# Fitting a nanobody to the strands of a transposase

The surface this nanobody covered was mostly beta strand, with histidines, small hydrophobic side chains and a few acidic residues bordered by loops. It belongs to an IS200/IS605 family transposase from Pseudomonadota. Every structure and outcome here was computed, and none has been checked by experiment.

Target sequence: MKHKTTLRTRSHGAFRLHYHIVFVIRYCNPVMNAAMIERLQEIFADVLSKWGCSLTECNGEADHVHLLIEAHPALDLSRLIGNLKTVSARRMRQEFAQRLARWFWKPYFWSRAYAVTTTGGANLDTVKQYVLSQESPP

Starting nanobody: QVQLVETGGGLVQAGGSLRLSCATSGFTGRILISGWYRQAPGKERELVASIFYSGSKIYADSVKGRFTISRDNAKNTISLEMNSLKPDDTAVYYCNIILLRDGLSENWGQGTQVTVSS

The predicted pose of the binder on its target:
């Protein structure tokens, strides 16, 4: 499995799906400021472009962000979500370490739970169940 | 405890209109996503429309241009205006909200039947 933006990831006739994705800061701590949110927009846009997707909207508040993306029907959404969370959390911990130390003594950022809403997924219920699973205790 | 109550379903002739309403109550926190889903017999539940806190909306291709989702925060209601109804729109319609409080939670209504006769 890979996130190549090859011809196999393009839809027949340019058909695209739209996803609303919500990521929540672990424990709902009000961690993010404007600089962090602006940086997240850049990071998400970069990751999405490598997956053959585009970031249409990205807005945030101190404890969550939401993304609106355009994607092809063959997208492995679960893997994309994992990549978005992993890359962005790593960059946030690297670039904003002093600020994050106010809330986290471990290398935390996103909650494991997230939300996705889409118009095109036959597997919508599966994706939402995965998204709404509670964080597991360590 | 969170309650979602749908009203407005019923029997209607093809080409007709219905307005579904979902009253939400019994919660704290913020509603991030509100939506209407539907499920016809023998089919999987599908998203019809959703509205995000910012006002961003998504519609299934099959209902785009005919259905309108809206949210009235003062009344805590989520509405689905359904116009130019087709027999293929026949289904049980469910209201759904995603709450943010101490994490995300998903909440569903009990559903309301919409039947479109030809």
């Amino acid at each position: 499995m890979k996130h190549k933006t090859t011809l196999r990831t393009r839809s027949h006739g340019a058909f695209r799906l739209h996803y609303h994705i919500v990521f929540v800061i672990r424990y709902c701590n009000p961690v993010m400021n404007a600089a962090m949110i602006e940086r997240l927009q850049e990071i998400f846009a970069d990751v999405l472009s490598k997956w053959g997707c585009s970031l249409t909207e990205c807005n945030g508040e101190a404890d969550h962000v939401h993304l609106l993306i355009e994607a092809h029907p063959a997208l492995d959404l679960s893997r994309l979500i994992g990549n978005l969370k992993t890359v962005s959390a790593r960059r946030m911990r690297q670039e904003f370490a002093q600020r994050l130390a106010r809330w986290f003594w471990k290398p935390y950022f996103w909650s494991r739970a997230y939300a996705v809403t889409t118009t095109g997924g036959a597997n919508l219920d599966t994706v939402k169940q995965y998204v709404l699973s509670q964080e597991s205790p360590p | 405890q969170v309650q979602l109550v749908e009203t407005g379903g019923g029997l209607v002739q093809a080409g007709g209109s219905l307005r579904l309403s979902c009253a939400t109550s019994g919660f704290t926190g913020r509603i991030l996503i509100s939506g209407w889903y539907r499920q016809a017999p023998g089919k999987e539940r599908e998203l019809v429309a959703s509205i995000f806190y910012s006002g961003s909306k998504i519609y299934a291709d099959s209902v785009k241009g005919r259905f309108t989702i809206s949210r009235d925060n003062a009344k805590n209601t989520i509405s689905l205006e359904m116009n130019s109804l087709k027999p293929d729109d026949t289904a049980v319609y469910y209201c759904n909200i995603i709450l943010l409080r101490d994490g995300l939670s998903e909440n569903w209504g009990q559903g309301t039947q919409v039947t479109v006769s030809s």

Numbering runs sequentially along each chain, without an antibody scheme. In the starting model, the binder's first binding loop, CDR1, used R30 for salt bridges to target E61 and D63, while L32 and I33 rested on target H64 and V22, respectively. In CDR2, F52 and I58 met target H20. In CDR3, L100 and L104 covered target V24, and framework L47 lay along target T117 to T119.

Each round mutated the incumbent, the best binder so far.

## Round 1: S56D/Y59F

With S56D/Y59F, the binder was predicted to hold the target about as tightly as before. In CDR2, S56 had grazed target H20, E57 and L68, and the new aspartate sat near the like charge of E57 with no evident net cost. Either ring at position 59 only brushed target T119. The starting design stayed the incumbent.

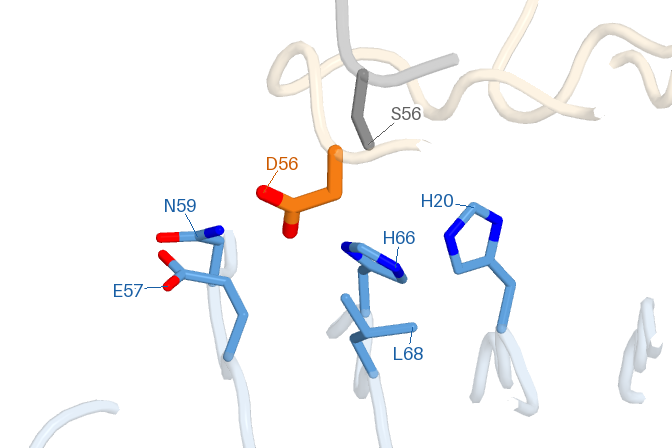
S56D near target H20, E57 and L68, with the old side chain gray, the new one orange and target residues blue. Throughout, dashed lines are the polar contacts of just the one model drawn; the text counts only contacts that most of the models share.

## Round 2: R30H/S50Y/Y53A/S54T

Introduced together, R30H/S50Y/Y53A/S54T were a large setback for predicted binding. The variant could not be placed reliably on the target, leaving its contacts unknown. The three CDR2 residues had touched the target only lightly, whereas R30 had paired with target E61 and D63. A mostly neutral histidine would probably lose those salt bridges, though any of the mutations could share the blame.

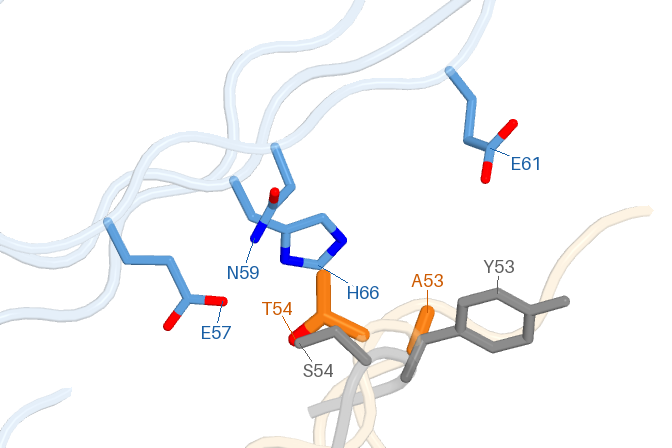
S54T and Y53A beside target E57, N59, E61 and H66.

## Round 3: Y53D/L100V

Predicted binding after Y53D/L100V was reduced, and the pose was uncertain. Binder Y53 had skimmed target E61, which might repel an aspartate. Valine might also be too short to cover target V24 as L100 had. The two effects could not be separated.

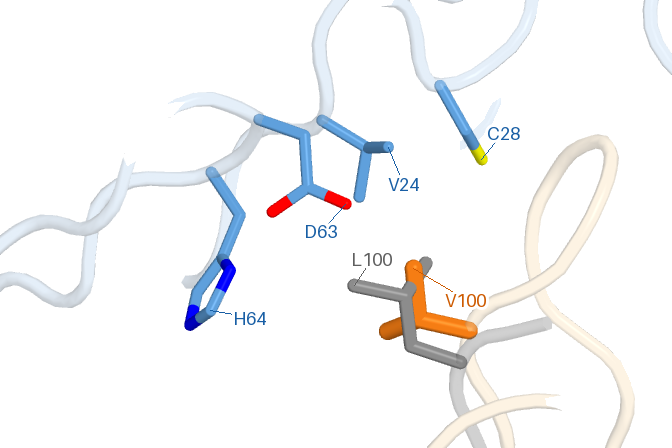
L100V with target V24, C28, D63 and H64.

## Round 4: L104G

Applied alone, L104G was predicted to be highly detrimental to binding. This CDR3 leucine had nestled against target V24, Y114 and A115, and without it no dependable pose emerged. Glycine probably removed a hydrophobic anchor and may also have loosened the loop.

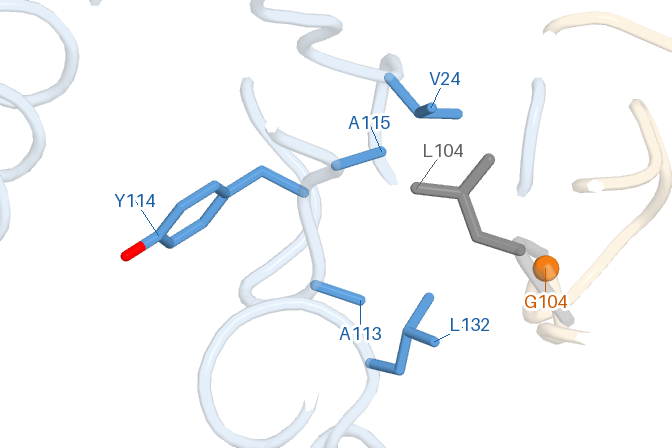
L104G overlaid on the earlier pose, near target V24, Y114 and A115.

## Round 5: L32Y/I58L

With L32Y/I58L, the modelled binder appeared to bind far less tightly, and its placement was unclear. Binder L32 had leaned on target H64, and I58 on target H20 and T119. A bulkier ring or a differently branched chain may have spoiled a close fit, but neither was tested alone.

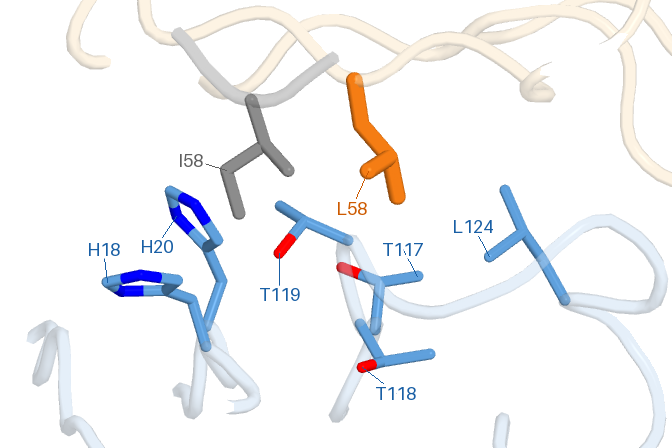
I58L among target H18, H20, T117 and T119.

## Round 6: F52R

Introduced into CDR2, F52R was a major setback for computed binding. The phenylalanine had sat against target H20 and H66, while the arginine variant found no convincing pose. A long, positively charged side chain seemed poorly suited to the space beside these histidines.

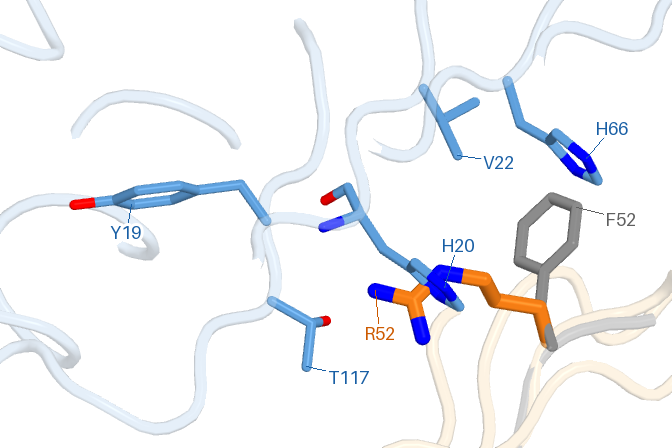
F52R superimposed on the earlier pose, beside target H20, V22 and H66.

## Round 7: L104P/E106R

Expected binding after L104P/E106R fell sharply, with no trustworthy complex to inspect. Binder E106 had made no lasting target contact, whereas L104 had covered target V24, Y114 and A115. Given round 4, losing the leucine was the likelier cause, perhaps compounded by proline's backbone constraints.

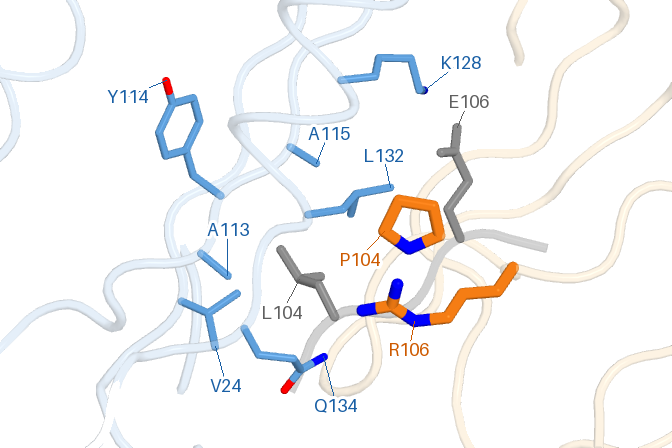
L104P and E106R overlaid on the earlier pose, with target V24, Y114, A115 and K128.

## Round 8: S54P/E106A

Applied to the incumbent, S54P/E106A was predicted to be roughly neutral for binding. Binder position 54 traded a glancing contact with target H66 for packing against N59, and position 106 still had no steady partner. Both appeared tolerant of change, but neither mutation was kept.

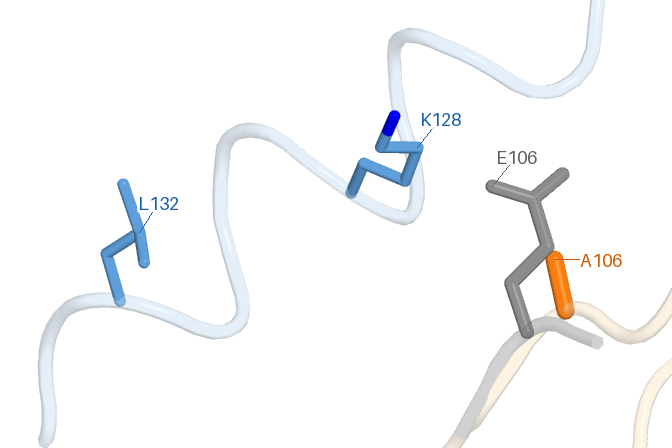
E106A with target K128 and L132.

## Round 9: S54A/S56D/Y59F/N96L

With S54A/S56D/Y59F/N96L, the binder was predicted to bind much less tightly and could not be positioned with confidence. The old contacts did not explain this: the CDR2 residues had only grazed the target, and N96, at the base of CDR3, had no stable contact. Since S56D/Y59F and a proline at 54 had been tolerated, N96L may have disturbed the nanobody's own structure, though that remained a guess.

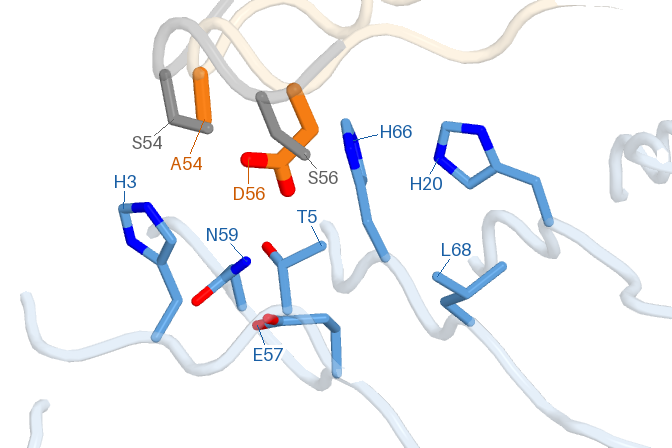
S56D and S54A near target H20, E57, N59 and H66.

## Round 10: F52W/Y53F/S56T/L100F

Introduced as a set, F52W/Y53F/S56T/L100F was a setback for modelled binding, and the new contacts were unresolved. Binder F52 had fitted against target H20 and H66, and L100 against target V24, while Y53 and S56 had been peripheral. Larger side chains may have crowded the packed sites.

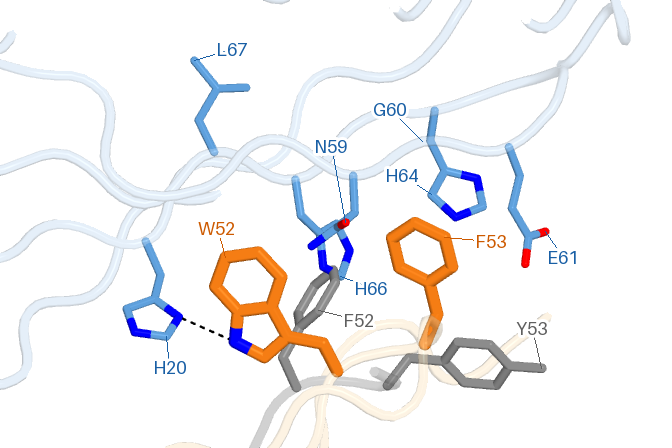
F52W and Y53F beside target H20, E61 and H66.

## Round 11: F52Q/L100Y/D102Y/E106W

Computed binding after F52Q/L100Y/D102Y/E106W was greatly reduced, with no reliable pose. The binder lost its ring against target H20 and H66 while CDR3 gained three bulky aromatics, including one at the contact with target V24. No single mutation could be blamed, and the starting design remained the incumbent.

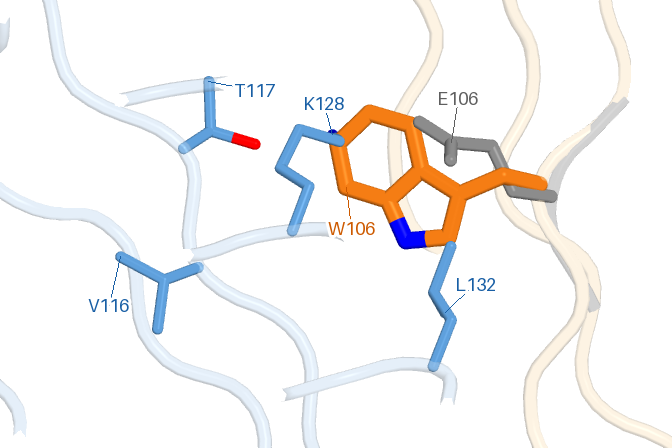
E106W laid over the earlier pose, with target V116, T117, K128 and L132.

## Round 12: Y53S/S54H/D102K/E106Q

Applied together, Y53S/S54H/D102K/E106Q were predicted to benefit binding. Where binder S54 had only brushed target H66, H54 hydrogen-bonded to target E57 and N59 and packed against N59 and H66. Histidine offers both reach and polar atoms, a plausible match for this polar patch.

Binder S53 lightly touched target H66, K102 skimmed target C28 and E135, and Q106 had no steady partner. H54 was therefore the likeliest contributor, although it was never isolated. All four mutations entered the new incumbent.

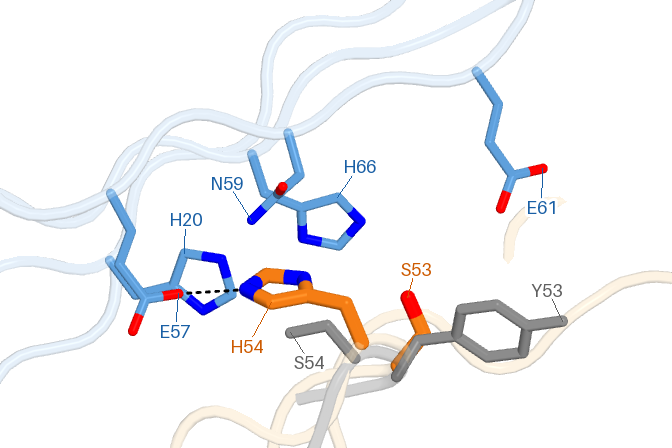
S54H and Y53S with target E57, N59, E61 and H66.

## Round 13: F52Q

With F52Q, the modelled binder appeared to bind more tightly, and it became the incumbent. In the round 12 design, F52 had packed only against target H20. Glutamine reached both H20 and H66 and hydrogen-bonded to H66, while binder S56 gained a hydrogen bond to target H20.

A neutral polar side chain apparently suited these histidines. F52Q had also featured in round 11, so that loss probably reflected its companion mutations or the different CDR2 around it.

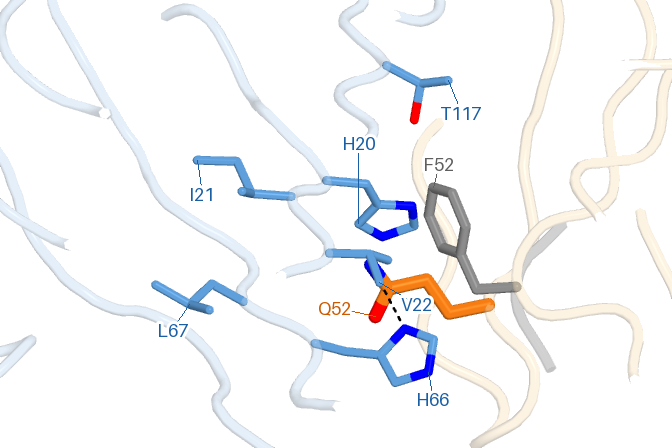
F52Q among target H20, V22 and H66.

## Round 14: Q52T/K102R

Introduced into that design, Q52T/K102R was an improvement for predicted binding, and both mutations were carried forward. T52 kept the packing against target H20 and H66 without glutamine's hydrogen bond, and R102, like the lysine, merely grazed target C28. Elsewhere, binder I98 gained packing against target A115, while H54 lost its packing against target H66. The compact threonine may have let the interface settle differently, but the contacts gave no clear explanation.

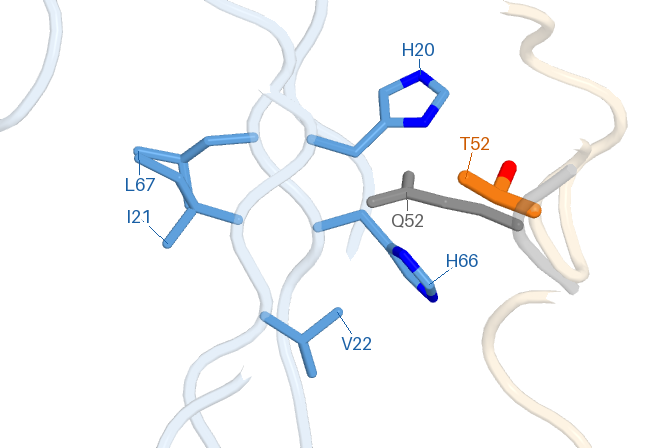
Q52T beside target H20, V22 and H66.

## Round 15: L32D

Predicted binding after L32D dropped steeply, and the incumbent stood. The CDR1 leucine had rested on target H64, and the variant had no credible pose. Aspartate probably sacrificed that packing while bringing negative charge toward target E61 and D63.

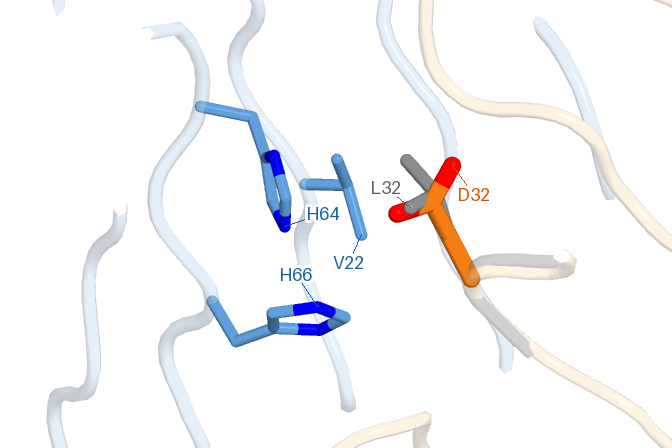
L32D overlaid on the earlier pose, near target V22, H64 and H66.

## The resulting design

The round 14 design was the best overall. Carrying F52T/Y53S/S54H/D102R/E106Q, it had a confidently modelled interface and far better predicted binding than the start.

Final sequence: QVQLVETGGGLVQAGGSLRLSCATSGFTGRILISGWYRQAPGKERELVASITSHGSKIYADSVKGRFTISRDNAKNTISLEMNSLKPDDTAVYYCNIILLRRGLSQNWGQGTQVTVSS

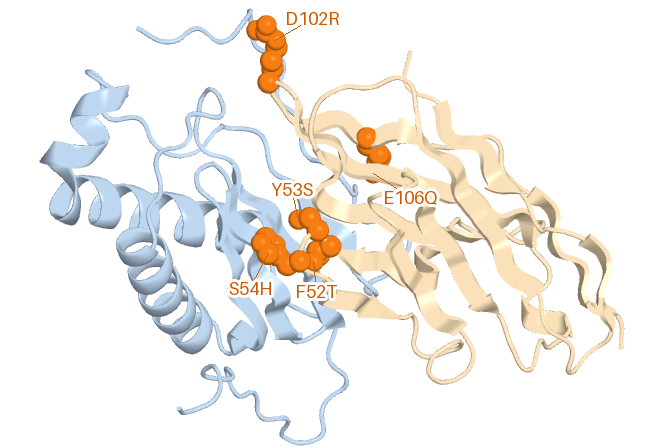
The whole final complex, with the target pale blue, the binder pale orange and side chains that differ from the start as orange spheres.

## What this target wants

The predictions favored keeping hydrophobic anchors, most clearly binder L104 against target V24, Y114 and A115, and L32 against target H64. Binder I33, L47, I58, I98 and L100 extended that packing, and R30 supplied a positive charge for target E61 and D63, though none of these was tested alone.

In CDR2, the predictions favored neutral polar side chains of modest size. In the final model, binder T52 lay against target H20 and H66, with hydrogen bonds running from S53 to target H66, from H54 now to target E61, and from S56 to target H20 and E57. In CDR3, Q106 had also acquired a hydrogen bond, to target T126.

The predictions argued against glycine at binder position 104, aspartate at 32 and arginine at 52. More tentatively, they also disfavored proline at 104 and larger aromatics at the already packed positions 32, 52 and 100.